# Tuning an antibody against a peptidyl-prolyl cis-trans isomerase

The target was a peptidyl-prolyl cis-trans isomerase from Gammaproteobacteria: MSEYRIDEGMEVTLHFTLKLEDGTVVDSTRDKEPATFQVGDGNLPPGFERPLEGMTGGESGSFEITPEHGFGQHNPQNVQMLSRDDFAEIEPEIGTVMSFADPAGGELPGVIVAINERQVEVDFNHPLAGRTLTFEVEVLDVKPAHTH

The starting antibody Fv, numbered sequentially along each chain, was: VH: EVQLQESGPSLVKPSQTLSLTCSVTGDSVLSNPWSWIRKFPGNKLEYMGYIYLLITTDYHPSLKSRISITRDTSKNQYYLQLNSVTTEDTATYYCASFPFIVWGAGTTVTVSS VL: DIVLTQSPATLSVTPGDSVSLSCRASQSVKSKFHWYQQKSHESPRLLIKYASSLASGIPSRFSGSGSGTDFTLSINSVETEDFGMYFCQQDDDDLITFGGGTKLEIK

Structure prediction before any mutation:
Amino acid sequence: MSEYRIDEGMEVTLHFTLKLEDGTVVDSTRDKEPATFQVGDGNLPPGFERPLEGMTGGESGSFEITPEHGFGQHNPQNVQMLSRDDFAEIEPEIGTVMSFADPAGGELPGVIVAINERQVEVDFNHPLAGRTLTFEVEVLDVKPAHTH
Amino acid sequence: EVQLQESGPSLVKPSQTLSLTCSVTGDSVLSNPWSWIRKFPGNKLEYMGYIYLLITTDYHPSLKSRISITRDTSKNQYYLQLNSVTTEDTATYYCASFPFIVWGAGTTVTVSS
Amino acid sequence: DIVLTQSPATLSVTPGDSVSLSCRASQSVKSKFHWYQQKSHESPRLLIKYASSLASGIPSRFSGSGSGTDFTLSINSVETEDFGMYFCQQDDDDLITFGGGTKLEIK
């Protein structure tokens, strides 16, 4: 086990799972390679990195990440209700990213968040804006970062 | 308006690592999947991979063993690292949003002795 | 992998001609299929999204059709600004792929 603690100057290797409030997994390393980063390199947003301070190899934790410390607040003005007729060429699926025309003359990505017989609700916010998240972590290794 | 700009070396020697930077303006590097796409001589386009959310990446299977896509949220940039390059990696490299609506201007990289 | 085969590789036309470019997928991509234009010294530009929906700012002389495996980009009355490369792209499944391109050139 590592004798080092997560702090400035450290390289960290960990597994994580990021969940919504209802337990839905939105990102995870569990079926992939673990993540490796240096503290402060910007790979993780500060709100996800800060709770890890002081953890050592072999340690696990679960942290609640509020929108302020995660992906920001949700702006309801960025949610649009589009006619189902705009989707005649392709069946919309909840959770997918699609391209939509911008009134200002261009294309914007948006996420399908709800569908009914007449309308499709499209969210143009960051997908995790306004969400409180559970950040589950298993630290595998902590060691001094190699600066060269 | 979202703008993407590639930067990095134009010449890399075989067996070395290619490192490119994409600078994102007008949007957060956290707000979209951000991708790398390359165009080979002969006009063949290849999707290389993307980075999304915290660390979720998706890589072309043929590149998986030598590619890394990372980011720096404080600089609003994301990066391509391609290890062990050969002359077959000579291409114009683009950063692009997903879906591929916004593209950078592209940067041509030659792999040569 | 889903292979996209574009034909013809090169299409030589006179301004004012109407043309069709073909792209065939090795398996169904439904309508998760898109067309891009790339003029000399420019980045690719989205033309048609979801097989037949015109992207914002694209002239109405461009149109797309098809679903499943067979897709067509049509240009009604080609203008001098339309010469360049055209690529198809799919994102239905595991790996995003592009076609080999069709060069539209002046006769």

All structures and binding effects described here were predicted by computer, and none was measured in a laboratory.

## The CDR-H2 and CDR-L2 loops

The first mutant, heavy-chain I55N in CDR-H2, ranked worse than the starting design, which remained the baseline. The isoleucine had rested against target F16 and A35. The mutant could not be placed reliably, so its contacts were unknown, but a polar amide was probably a poor partner for those nonpolar side chains.

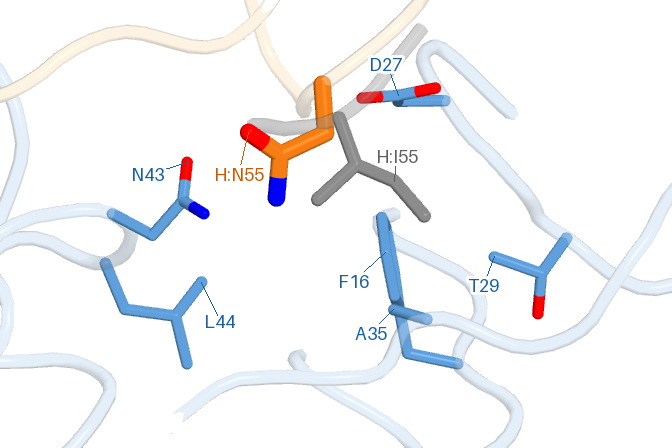
Heavy-chain I55N overlaid on the baseline pose, with the old side chain in gray, the new one in orange and target residues, including F16 and A35, in blue. Each close-up shows one of several predicted models, with close polar atoms joined by dashes; the discussion ignores those that don't recur across predictions.

Light-chain S52A, in CDR-L2, was predicted to be harmless but offered no gain, and the baseline stood. Alanine lacked the hydroxyl that had hydrogen-bonded to target E89. That hinted that the bond was worth little, although the mutant's pose was uncertain.

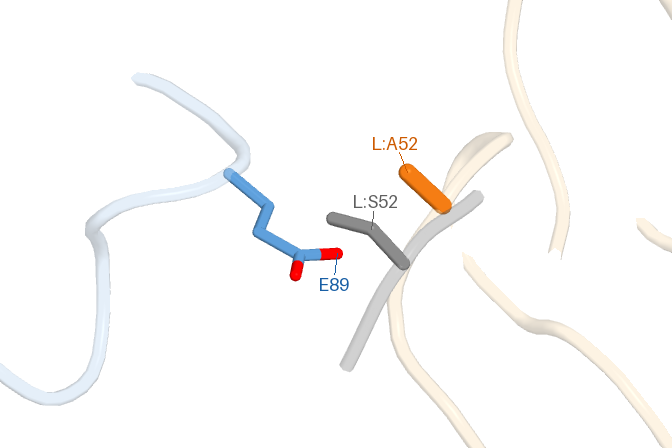
Light-chain S52A beside target E89.

Heavy-chain I55W produced a large predicted gain and became the baseline. Tryptophan kept the contacts with target F16 and A35 and extended to T29, F37, N43 and L44, while its backbone hydrogen-bonded to target D27 and K32. Fuller coverage of this largely hydrophobic patch probably outweighed a lost contact between heavy-chain L53 and target D27.

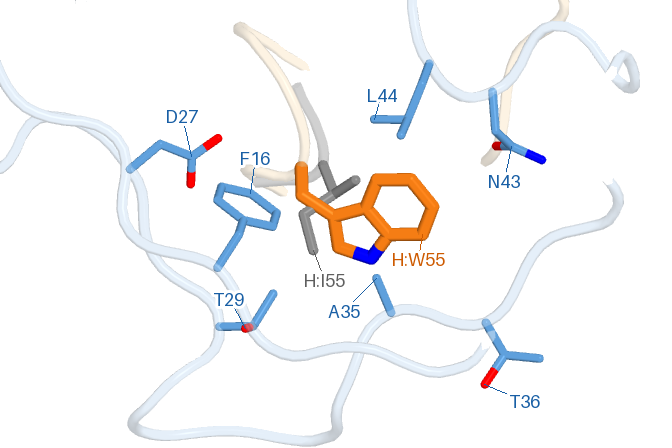
Heavy-chain I55W among target F16, T29, A35, N43 and L44.

With light-chain S52P, the ranking hardly moved, so serine stayed. Proline gave up the hydrogen bond to target E89 and made no lasting contact of its own, again suggesting that the bond was dispensable.

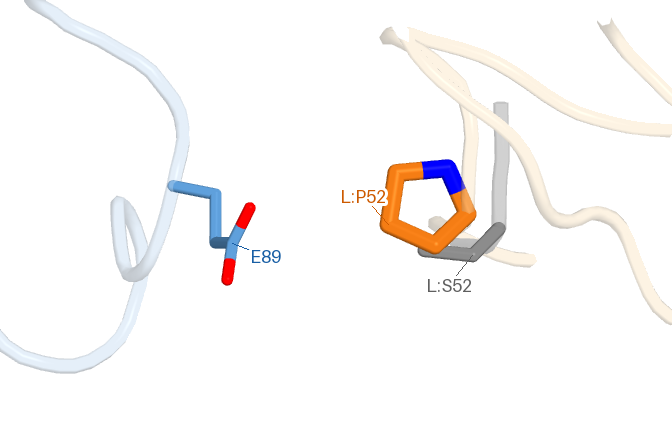
Light-chain S52P near target E89.

Heavy-chain L30F+L54P+W55F with light-chain S53R was strongly disfavored by the calculation and was dropped. In the baseline, heavy-chain L54 sat in a hydrophobic pocket of target F16, L18, L44, P45, F48 and F135, with its backbone bonded to target D27. Heavy-chain L30, in CDR-H1, lay against target P45, and light-chain S53 only grazed target E89.

No trustworthy pose emerged for the mutant. Proline restricts the backbone and has no amide hydrogen, so it may have distorted CDR-H2, but its effect could not be separated from the other three mutations.

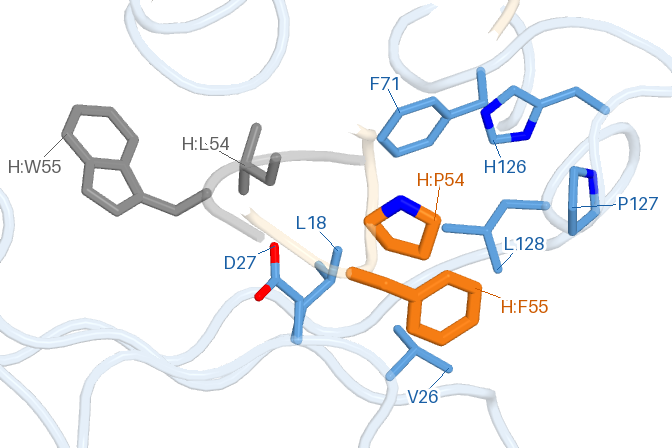
Heavy-chain L54P+W55F overlaid on the baseline pose, near target L18, D27, F71 and H126.

Light-chain S53M ranked better and was carried forward. Where serine had merely brushed target E89, methionine settled against target I90. Its longer, flexible side chain apparently reached a nonpolar surface that serine could not use.

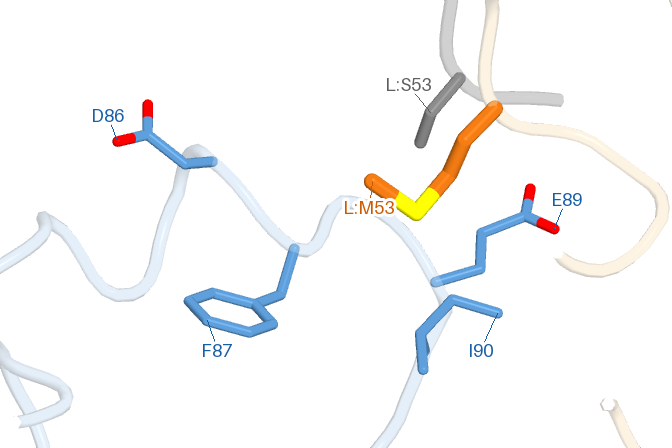
Light-chain S53M with target D86, F87, E89 and I90.

## CDR-H3 and the surrounding loops

Heavy-chain N32G+W34N+T56M+I101L was predicted to be helpful, and all four mutations entered the baseline. In CDR-H1, N32 had skimmed target P109, whereas glycine made no stable contact, and position 34 made none before or after. In CDR-H2, M56 kept a backbone hydrogen bond to target D27 but lost threonine's side-chain bond.

In CDR-H3, L101 touched target S99 as well as E107, and heavy-chain F98 gained a contact with target P109. A closer fit of this loop may have explained the gain, though no single mutation could be credited.

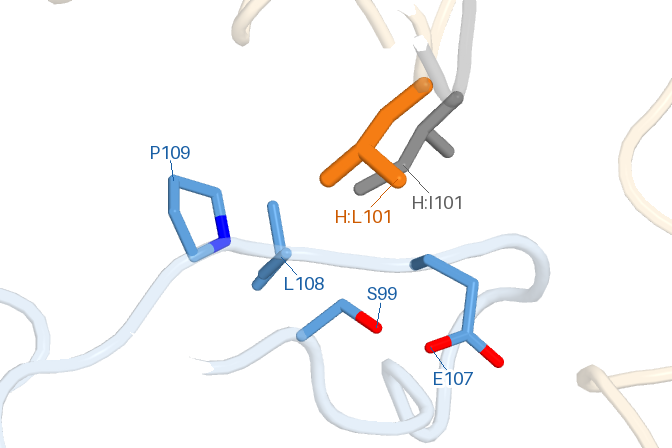
Heavy-chain I101L beside target S99, E107, L108 and P109.

Heavy-chain L30I+Y52Q+F98G with light-chain S56A brought a large predicted loss and was discarded. Heavy-chain I30 kept leucine's contacts and added target F71, while heavy-chain position 52 stayed at the fringe of the interface. CDR-H3, however, lost both recent contacts: G98 had no ring to lay on target P109, and heavy-chain L101 left target S99. Light-chain A56 also lacked serine's hydrogen bond to the backbone of target G106. Any of these losses could have contributed.

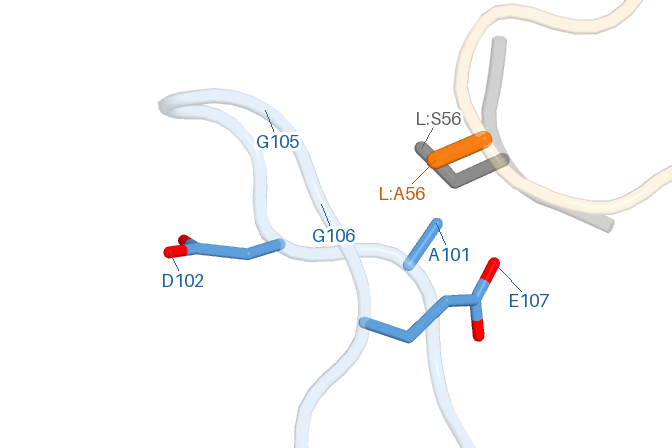
Light-chain S56A near target A101, G106 and E107.

The calculation disfavored heavy-chain L101R, and leucine was retained. Arginine kept the contact with target E107, hydrogen-bonded to its backbone and reached target P109, but no longer touched S99. Although a positive charge near glutamate looks attractive, no salt bridge appeared. The cost of partly shielding that charge from water may have exceeded the value of the new contacts.

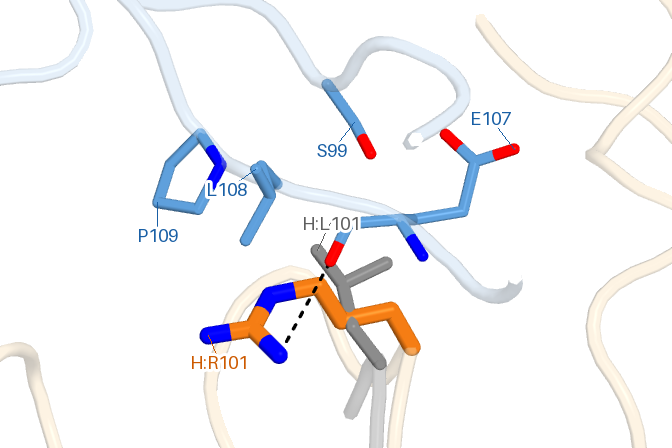
Heavy-chain L101R with target S99, E107 and P109.

Heavy-chain L53V, in CDR-H2, was predicted to be neutral and was not adopted. The shorter valine still met target D27 but fell short of L128, so that hydrophobic contact seemed to add little.

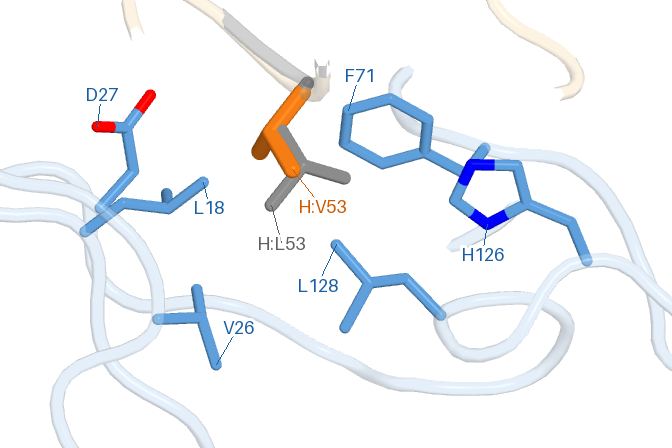
Heavy-chain L53V near target D27, H126 and L128.

Heavy-chain S31T+Y52R+T57S+L101I ranked far worse, leaving the baseline unchanged. Several contacts were added, including heavy-chain T31 with target H126 and heavy-chain I101 with target L108 and P109. But heavy-chain R52, replacing a tyrosine that had scarcely met the target, put a positive charge close to target K32.

Heavy-chain S57 lost a faint contact with that lysine, heavy-chain L54 and W55 lost backbone bonds to target D27 and K32 respectively, and heavy-chain F98 left target P109. Charge repulsion unsettling CDR-H2 was a plausible cause, though the arginine was never tested alone.

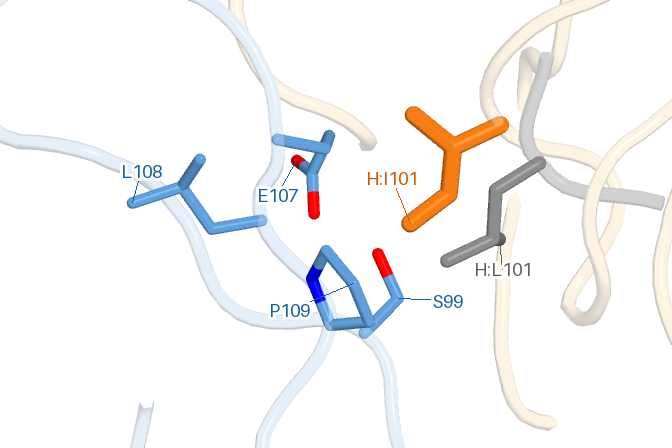
Heavy-chain L101I beside target S99, E107, L108 and P109.

## Along CDR-H2 and CDR-L2

The reversion heavy-chain M56T ranked about level with the baseline, so methionine stayed. Threonine restored its side-chain hydrogen bond to target D27, while light-chain S56 lost its bond to target G106. The tie suggested that the earlier four-mutation gain had not depended on methionine.

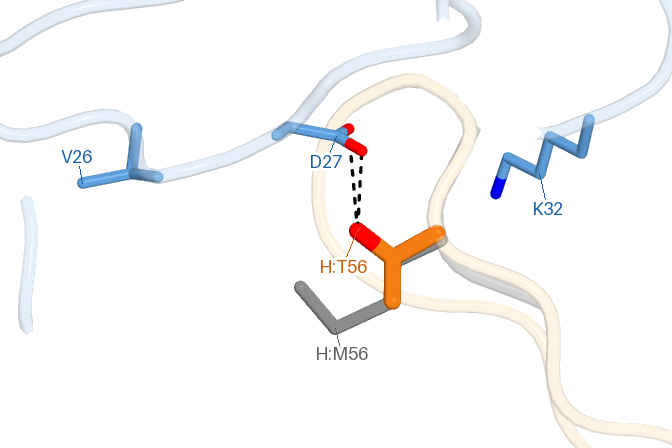
Heavy-chain M56T with target V26, D27 and K32.

Light-chain S52L gave neither a predicted gain nor a loss and was set aside. Serine by now only grazed target E89, and leucine made equally faint contact with target E89 and I90. Like alanine and proline before it, leucine pointed to a tolerant position at the edge of the interface.

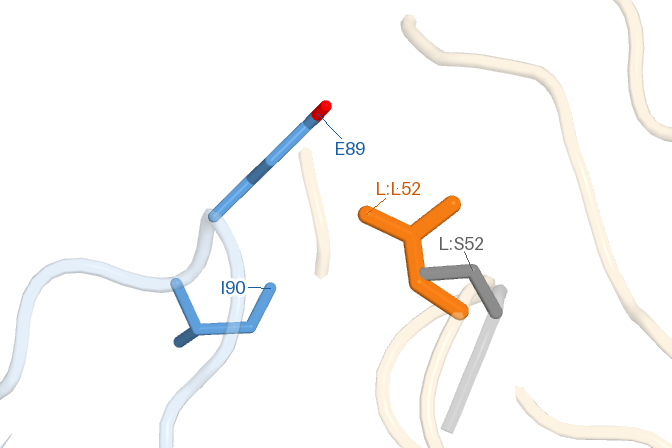
Light-chain S52L beside target E89 and I90.

For heavy-chain L53I+L101F with light-chain Y50Q+S56R, the predicted loss was large, and the baseline held. Heavy-chain I53 kept leucine's partners, and heavy-chain F101 added target L108 and P109. Light-chain R56 traded the bond to target G106 for bonds to the backbone of target D102 and P103.

Light-chain Q50 still lay against target I90 and M98, but lacked tyrosine's ring and its hydrogen bond to the backbone of target S99. That may have mattered, though the contacts alone did not explain so steep a drop.

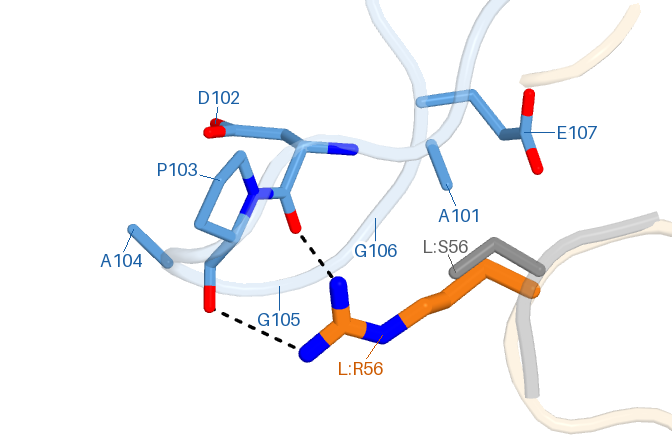
Light-chain S56R along target residues A101 through E107.

Heavy-chain Y52N+L54G with light-chain K49I+Y50Q was predicted to be very harmful and was not kept. With no reliable pose, only the old contacts offered clues. Heavy-chain Y52 had been peripheral, but glycine removed the whole side chain with which heavy-chain L54 filled the target's hydrophobic pocket. Light-chain K49, a framework residue, had formed a salt bridge with target E107, and both it and light-chain Y50 had bonded to the backbone of target S99. The mutant probably weakened the hold of both chains at once.

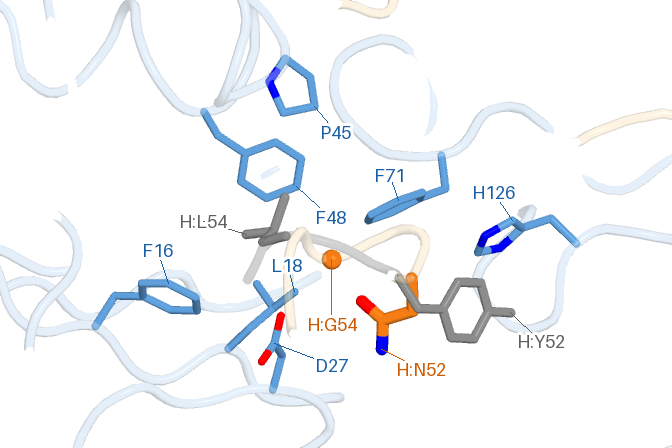
Heavy-chain Y52N+L54G overlaid on the baseline pose, among target F16, L18, P45, F48 and F71.

Heavy-chain W55L was predicted to be harmless, though no better, and tryptophan remained. Leucine touched target F16, N43 and L44 without tryptophan's other contacts, while heavy-chain M56 gained packing against target D27. A large aromatic ring therefore seemed unnecessary. Both leucine and tryptophan reached target N43 and L44, which the original isoleucine, branched closer to the backbone, had not.

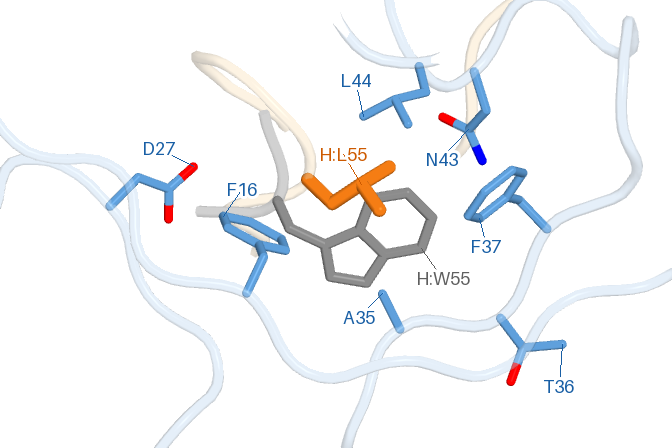
Heavy-chain W55L among target F16, A35, F37, N43 and L44.

## The whole interface

The best design combined heavy-chain N32G+W34N+I55W+T56M+I101L with light-chain S53M. It ranked far better than the start, and its interface was predicted with confidence.

Its sequence was: VH: EVQLQESGPSLVKPSQTLSLTCSVTGDSVLSGPNSWIRKFPGNKLEYMGYIYLLWMTDYHPSLKSRISITRDTSKNQYYLQLNSVTTEDTATYYCASFPFLVWGAGTTVTVSS VL: DIVLTQSPATLSVTPGDSVSLSCRASQSVKSKFHWYQQKSHESPRLLIKYASMLASGIPSRFSGSGSGTDFTLSINSVETEDFGMYFCQQDDDDLITFGGGTKLEIK

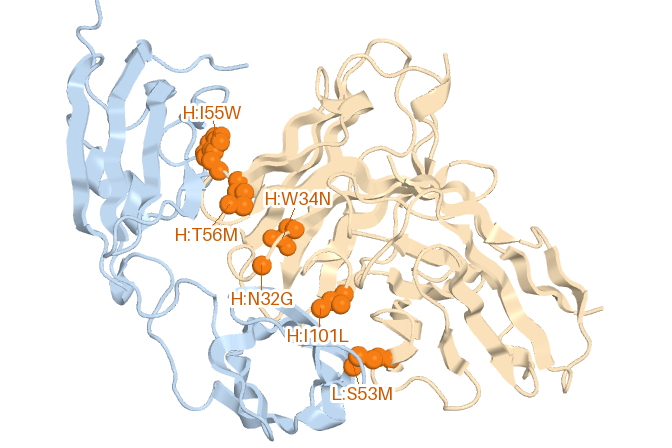
The final complex, with the target in pale blue, the antibody in pale orange and the side chains that differ from the start as orange spheres.

The predictions favored a hydrophobic CDR-H2 tip, held by backbone hydrogen bonds to target D27 and K32. Heavy-chain L54 filled the pocket around target F16, L18 and F48. Beside it, heavy-chain position 55 gave the clearest gain and did best with a nonpolar side chain that reached target N43 and L44, either tryptophan or leucine. Heavy-chain L30 rested on target P45, and heavy-chain framework residues R71 and T73, never varied, bonded to the backbone of target N43 and G42.

Across the rest of the site, the favored arrangement put light-chain M53 on target I90, heavy-chain F98 on target P109 and an uncharged heavy-chain L101 against target S99 and E107. Light-chain K49, Y50 and S56 supplied a salt bridge and hydrogen bonds to the target backbone. Those three, like heavy-chain L54 and F98, were changed only in groups, so their individual importance remained an inference.

The calculation tolerated every substitution tried at light-chain position 52, along with valine at heavy-chain 53 and threonine at heavy-chain 56. It disfavored asparagine at heavy-chain 55, arginine at heavy-chain 101, and combinations that replaced the pocket leucine, removed the ring of heavy-chain F98 or light-chain Y50, or set a positive charge beside target K32.